# Fitting a minibinder to the helical face of a BlaI-family regulator

How do you cover a protein surface where oily methionines, leucines and aromatic rings lie among charged and hydrogen-bonding groups? A partner has to bury the first kind without stranding the second away from water. That is the problem posed by our target, a BlaI/MecI/CopY family transcriptional regulator from Eubacteriales.

Here is the target: MKLSAAEYEIMECVWALGRTVSGMDIMRALGQEKGWKQPTVLTFLSRLVEKGLLETEKRGKLRSYTAAMTREAYKNSETRDFLAQLYGGSIQNMVACMADGGGISPEELEALRAWLKERDPQ

And here is the 71-residue minibinder we start from: SEEFREVVKKAIEVVEEMIELASSGNERLRAELQRHKDFLERQLEDGDPSYYPDLKEFLEILQAMKAAMSQ

Backbone model:
């Protein structure tokens, strides 16, 4: 699960509050400091519901939000996703960027690629 | 654990050096390295130590890449 910087900040705010919150709670705790308008905050909260990090319920005219995942569970998932992506091709993308940018000899690039291939991370 | 934190700190140092090496004209690589630095900094705060072997392997890969960039 990949969160934008803004989405992550909101989740940290929700986890820190430790209870069911409203969009206004987020506005007061974070949004005003960041200069966000209420519709923007509500959009971020909706995205977090779609991503499965928040549960939402309508309470009268207002919506409430509760963390669907602990901070620890999210961190473990993020690390697992990062490592899977790393072994799935991210290193090769970085090597390609090194090749495109210049400043590395063809001999050094080929030696690096050979070294990486022999390590074959599983 | 302290070993986990040491690997993460070292990885951050290597990534920072790689960002400096990539400074002129390789903005795509700098962006990738910055993303990895941000992730590593989060691991320093709240990382799961069970990933120590994986982060140690990642550190070795970073070191090999940095060495290639320094030639």
């Amino acid at each position: 699960m990949k969160l934008s910087a803004a989405e992550y900040e909101i989740m940290e705010c929700v986890w820190a509050l430790g209870r069911t919150v409203s969009g206004m709670d987020i506005m007061r705790a974070l949004g005003q400091e960041k200069g966000w308008k209420q519709p923007t905050v509500l959009t971020f909260l909706s995205r977090l519901v779609e991503k499965g990090l928040l549960e939402t319920e309508k309470r009268g005219k207002l919506r409430s939000y509760t963390a669907a995942m602990t901070r620890e569970a999210y961190k473990n998932s993020e690390t697992r996703d990062f490592l899977a992506q790393l072994y799935g091709g991210s290193i090769q993308n970085m090597v390609a960027c090194m090749a495109d940018g210049g400043g590395i000899s063809p001999e050094e690039l080929e030696a690096l690629r050979a070294w990486l291939k022999e390590r074959d991370p599983q | 654990s302290e070993e986990f934190r040491e690997v993460v700190k070292k990885a951050i140092e290597v990534v920072e050096e790689m960002i400096e090496l990539a400074s002129s004209g390789n903005e795509r690589l700098r962006a990738e390295l910055q993303r990895h630095k941000d992730f590593l900094e989060r691991q320093l705060e709240d990382g799961d130590p069970s990933y120590y072997p994986d982060l140690k392997e990642f550190l070795e890969i970073l070191q090999a890449m940095k060495a290639a960039m320094s030639q």

Every structure and effect here comes from computer prediction, not measurement. We compare each design with the best so far, which we call the working design. Replacements are always in the binder.

## The methionine patch and the loop between helices 2 and 3

We begin with L29K/R42D. In helix 2, L29 rests against target M94, C97 and M98, while R42 has no steady partner. With these replacements, predicted affinity falls sharply. The binder can no longer be placed reliably, plausibly because lysine brings a charge into a nonpolar patch, though R42D may contribute.

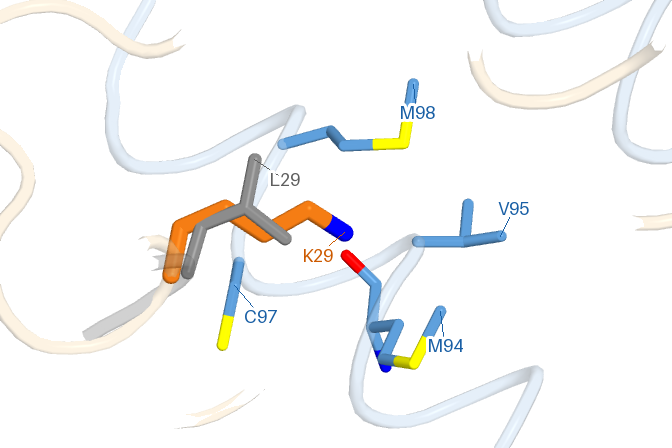
L29K laid onto the earlier pose near target M94, C97 and M98, with the old side chain gray, the new one orange and the target's residues blue. Only one of the repeated predictions is pictured each time, with dashes for its possible hydrogen bonds; the discussion ignores those that don't recur across predictions.

Next is F4L/Y51D. F4 makes no lasting target contact, but Y51, in the loop, lies against target T79, R80 and L83 and hydrogen-bonds to the backbone of N76. The variant is predicted to bind far worse. No dependable arrangement emerges, probably because a small, charged aspartate cannot stand in for the ring.

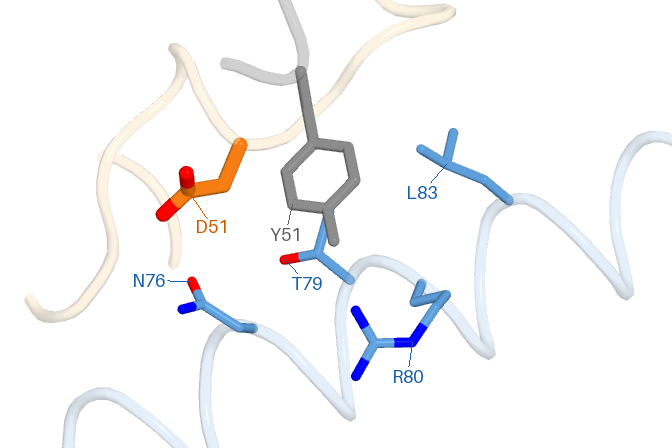
Y51D laid onto the earlier pose, with target N76, T79, R80 and L83.

In E2D/F58L, only F58 starts with a steady partner, target L86. Modelled recognition remains about the same, and we keep the starting design. Leucine also reaches L86, so a smaller hydrophobe seems sufficient in this setting.

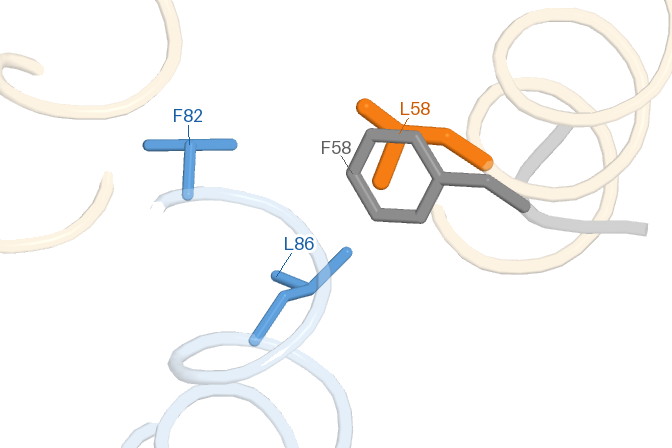
F58L beside target F82 and L86.

Y51F removes just the hydroxyl from the tyrosine that bonds to target N76. The result is a predicted gain, and this becomes the working design. The ring touches target N76, T79, R80 and L83, while binder D48 picks up a hydrogen bond to N76. Apparently the ring is what matters, and a neighbor can do the polar work.

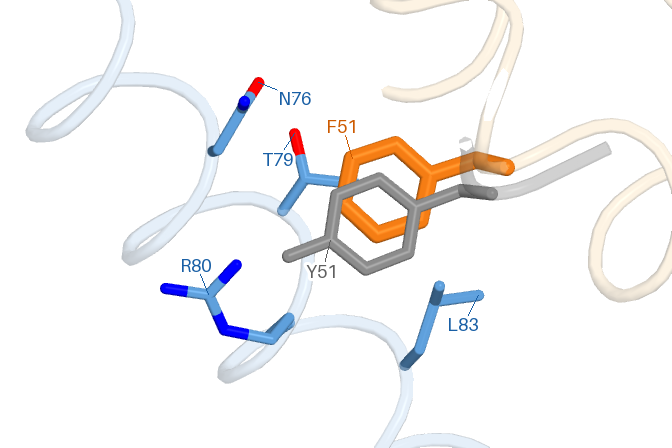
Y51F among target N76, T79, R80 and L83.

## Helix 3 and its neighbors

Now consider F58V/A64M, where F58 meets target L86 and A64 meets target W115. The predicted interface is much poorer. With no trustworthy pose, we can only suggest that valine is too short, or methionine too bulky against the tryptophan.

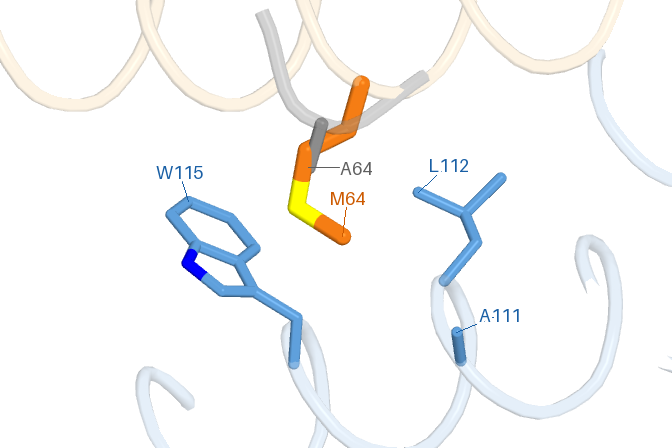
A64M near target A111, L112 and W115.

R28E/E57D changes an arginine touching target C97 and a glutamate that touches target Y87 and pairs with R119. The prediction is an improvement, and we carry both forward. E28 still touches C97. D57 keeps the salt bridge and hydrogen-bonds to Y87, which loses its bond to the backbone of binder D54. The shorter acid may fit better, but the charge reversal could also help.

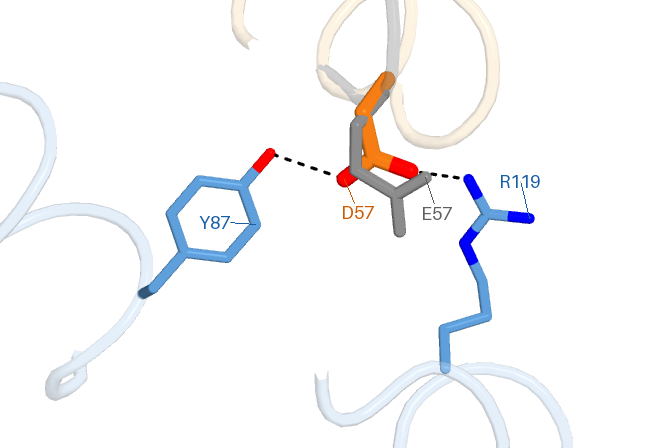
E57D with target Y87 and R119.

H36L/D57E replaces the histidine against target F82 and M94 and lengthens that acid again. Computed affinity drops steeply. L36 contacts F82 and L86, E57 touches R119 without a salt bridge or the Y87 bond, and binder Q43 and D48 lose their hydrogen bonds to the target. This broad loss of polar contacts may explain the drop.

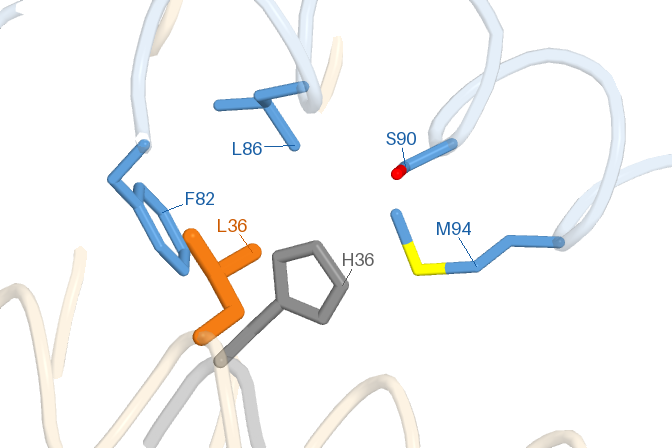
H36L among target F82, L86, S90 and M94.

In D54E/L55I, D54 leans on target L83, which L55 only grazes. This variant is predicted to bind better, and both replacements stay. E54 keeps L83, while I55 has no steady partner. The backbones of binder E54 and F58 now bond to target Y87, and binder R35 reaches target F82 and S90. The pair may let the helices settle more closely against the site.

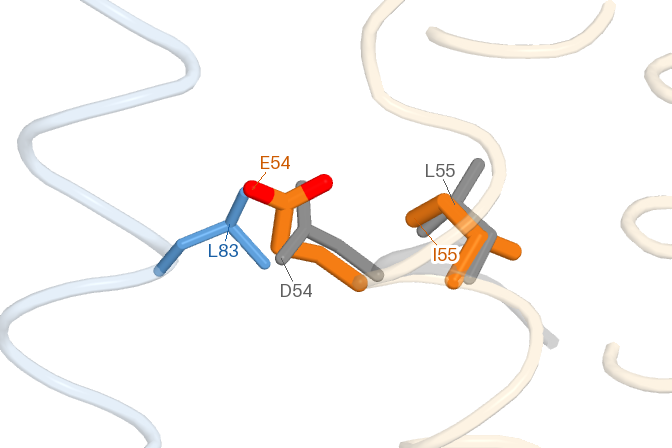
D54E/L55I beside target L83.

## The aromatic contacts and the polar rim

F51Q/E60Y alters both the ring against target T79, R80 and L83 and a second salt bridge to target R119. Predicted recognition is far poorer. No reliable complex forms in the model, which fits a need for the ring, although losing the salt bridge could matter too.

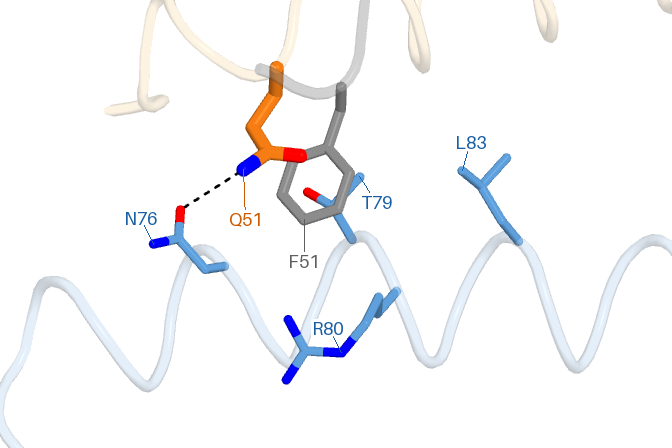
F51Q with target N76, T79, R80 and L83.

V7E/F58L pairs V7, which lacks a steady target contact, with F58, which now engages target L86 and Y87. The result is a loss in predicted binding. Leucine retains L86, but both backbone bonds to Y87 disappear, along with binder R35's contacts. Since F58L is tolerated in the starting design, either the ring matters more now or V7E disturbs the binder's fold.

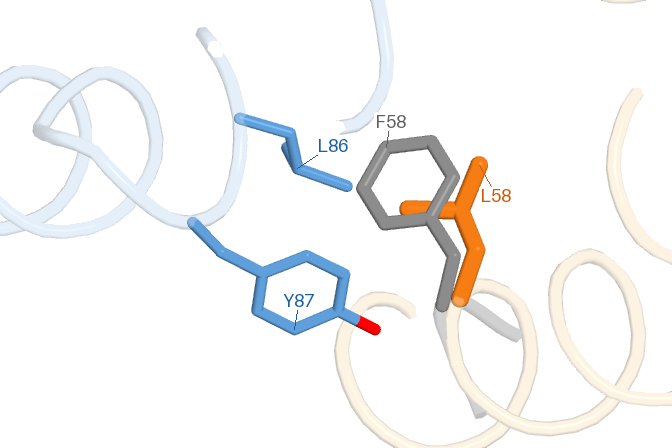
F58L beside target L86 and Y87.

D48Y replaces the loop aspartate that hydrogen-bonds to target N76. We expect a weaker interface from this design. Tyrosine touches target E72, K75 and N76 and bonds to the E72 backbone, but the N76 hydrogen bond and binder R35's contacts go. The added surface apparently fails to repay those losses.

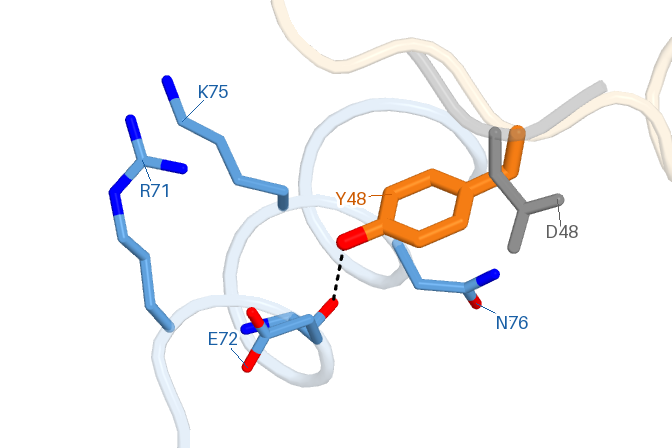
D48Y near target R71, E72, K75 and N76.

For F39M/D57F, we start with F39 spanning target T79, F82 and L83, and D57 linking target Y87 and R119. The model gives a large step backward. M39 retains only F82, while F57 touches Y87, R119 and P121 but cannot make the acid's polar bonds. Either change could be costly, and a new salt bridge from binder R42 to target E78 does not compensate.

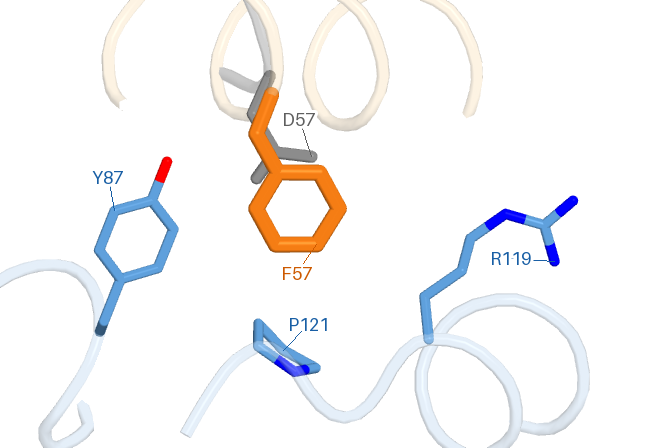
D57F with target Y87, R119 and P121.

## Helix 2 and the hydrophobic center

H36I changes only the histidine against target F82 and M94. Predicted affinity holds roughly steady, so the working design stands. Isoleucine touches L86 and M94, perhaps offsetting contacts lost by binder L29 and R35. Histidine itself therefore seems dispensable.

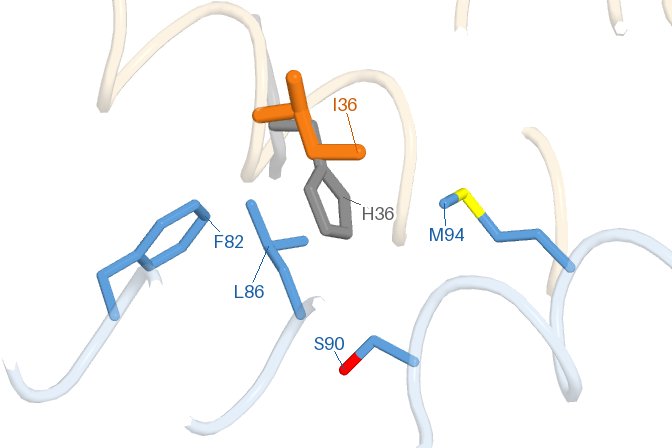
H36I among target F82, L86, S90 and M94.

N26Y/F39M replaces an asparagine bonded to the backbone of target C97, along with the ring over target T79, F82 and L83. The variant is expected to bind much worse. Y26 trades the hydrogen bond for contact with target G101, and M39 again keeps only F82. That repetition casts suspicion on methionine without isolating it.

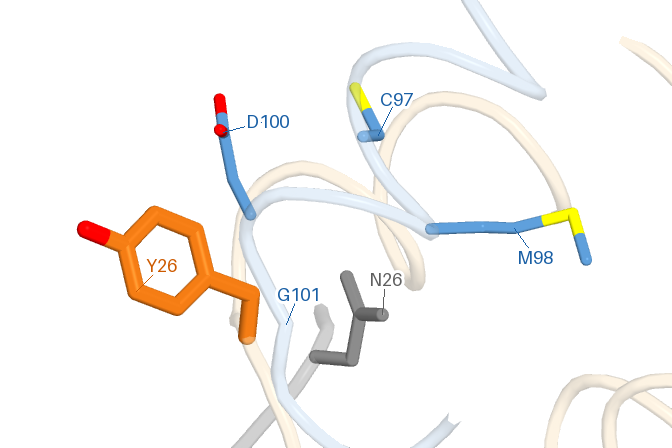
N26Y near target C97, M98, D100 and G101.

F39I/I61T changes the same ring and an isoleucine nestled against target I91, W115 and L116. Computed recognition is much weaker. I39 touches only target Q85, T61 loses L116, and binder D46 and D48 lose polar bonds. Both replacements probably leave nonpolar surface poorly covered.

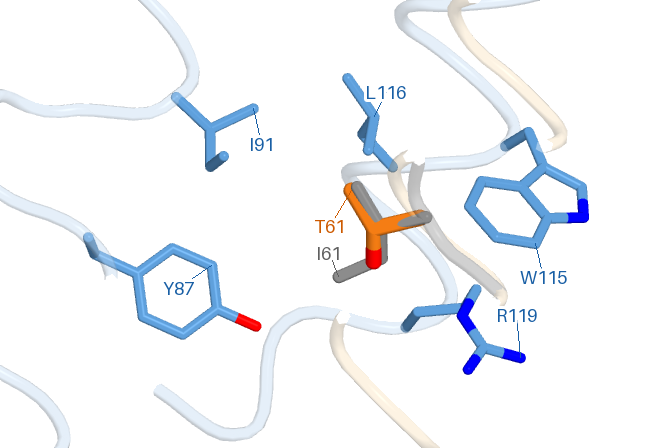
I61T near target I91, W115 and L116, with the old binder laid onto the new pose.

F51Q/M65L combines the loop ring beside target L83 with M65, which contacts target M94, M98 and L112. The outcome is a large predicted loss. The pose is uncertain, as in every design lacking a ring at binder position 51, so we cannot judge M65L separately.

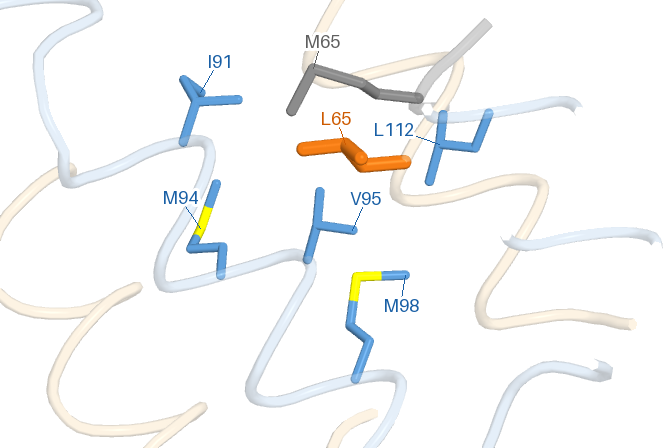
M65L among target I91, M94, M98 and L112.

E28Q neutralizes the glutamate beside target C97. The predicted interface is about equal to the working design's, and E28 stays. Glutamine makes the same contact, suggesting that a negative charge is unnecessary here.

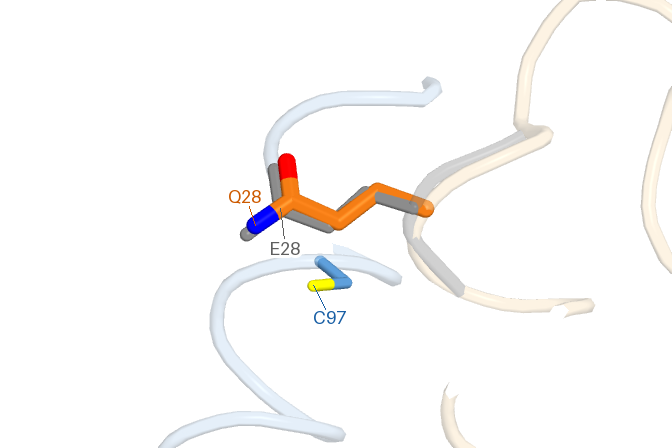
E28Q beside target C97.

## The whole interface

The best design carries R28E/Y51F/D54E/L55I/E57D and is predicted to bind far better than the start.

Its sequence is: SEEFREVVKKAIEVVEEMIELASSGNEELRAELQRHKDFLERQLEDGDPSFYPEIKDFLEILQAMKAAMSQ

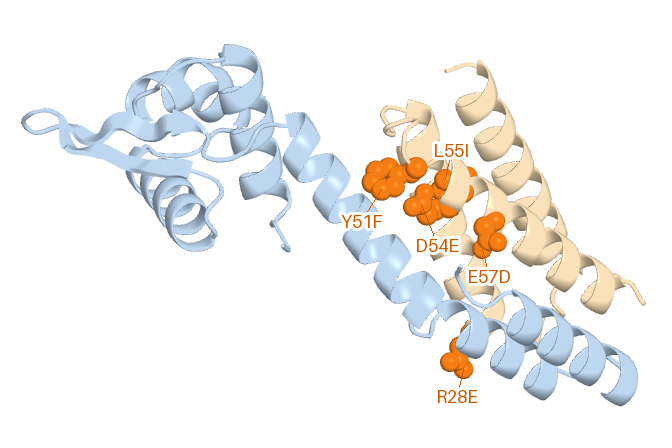
The final complex, with the target pale blue, the binder pale orange and side chains that differ from the start as orange spheres.

So what does this target want? The predictions favor a broad hydrophobic center, with binder F51 and F39 over the helix bearing target T79 and L83, binder L29 and M65 against the target's methionines, and binder I61 and a small A64 against target W115. Binder position 58 suits a sizable hydrophobe, with phenylalanine the safer choice. The evidence is cleanest for phenylalanine at 51, since most other replacements come in pairs.

Around that center, the predictions favor specific polar partners: binder N26 for the backbone of target C97, binder D48 for target N76, and binder D57 and E60 for target R119. Binder E54 and I55 are favored together, while position 28 accepts glutamine and position 36 isoleucine. The predictions argue against putting charged or polar groups in place of the central hydrophobes, giving up the rings at 39 and 51, or trading the rim's hydrogen bonds and salt bridges for aromatic bulk.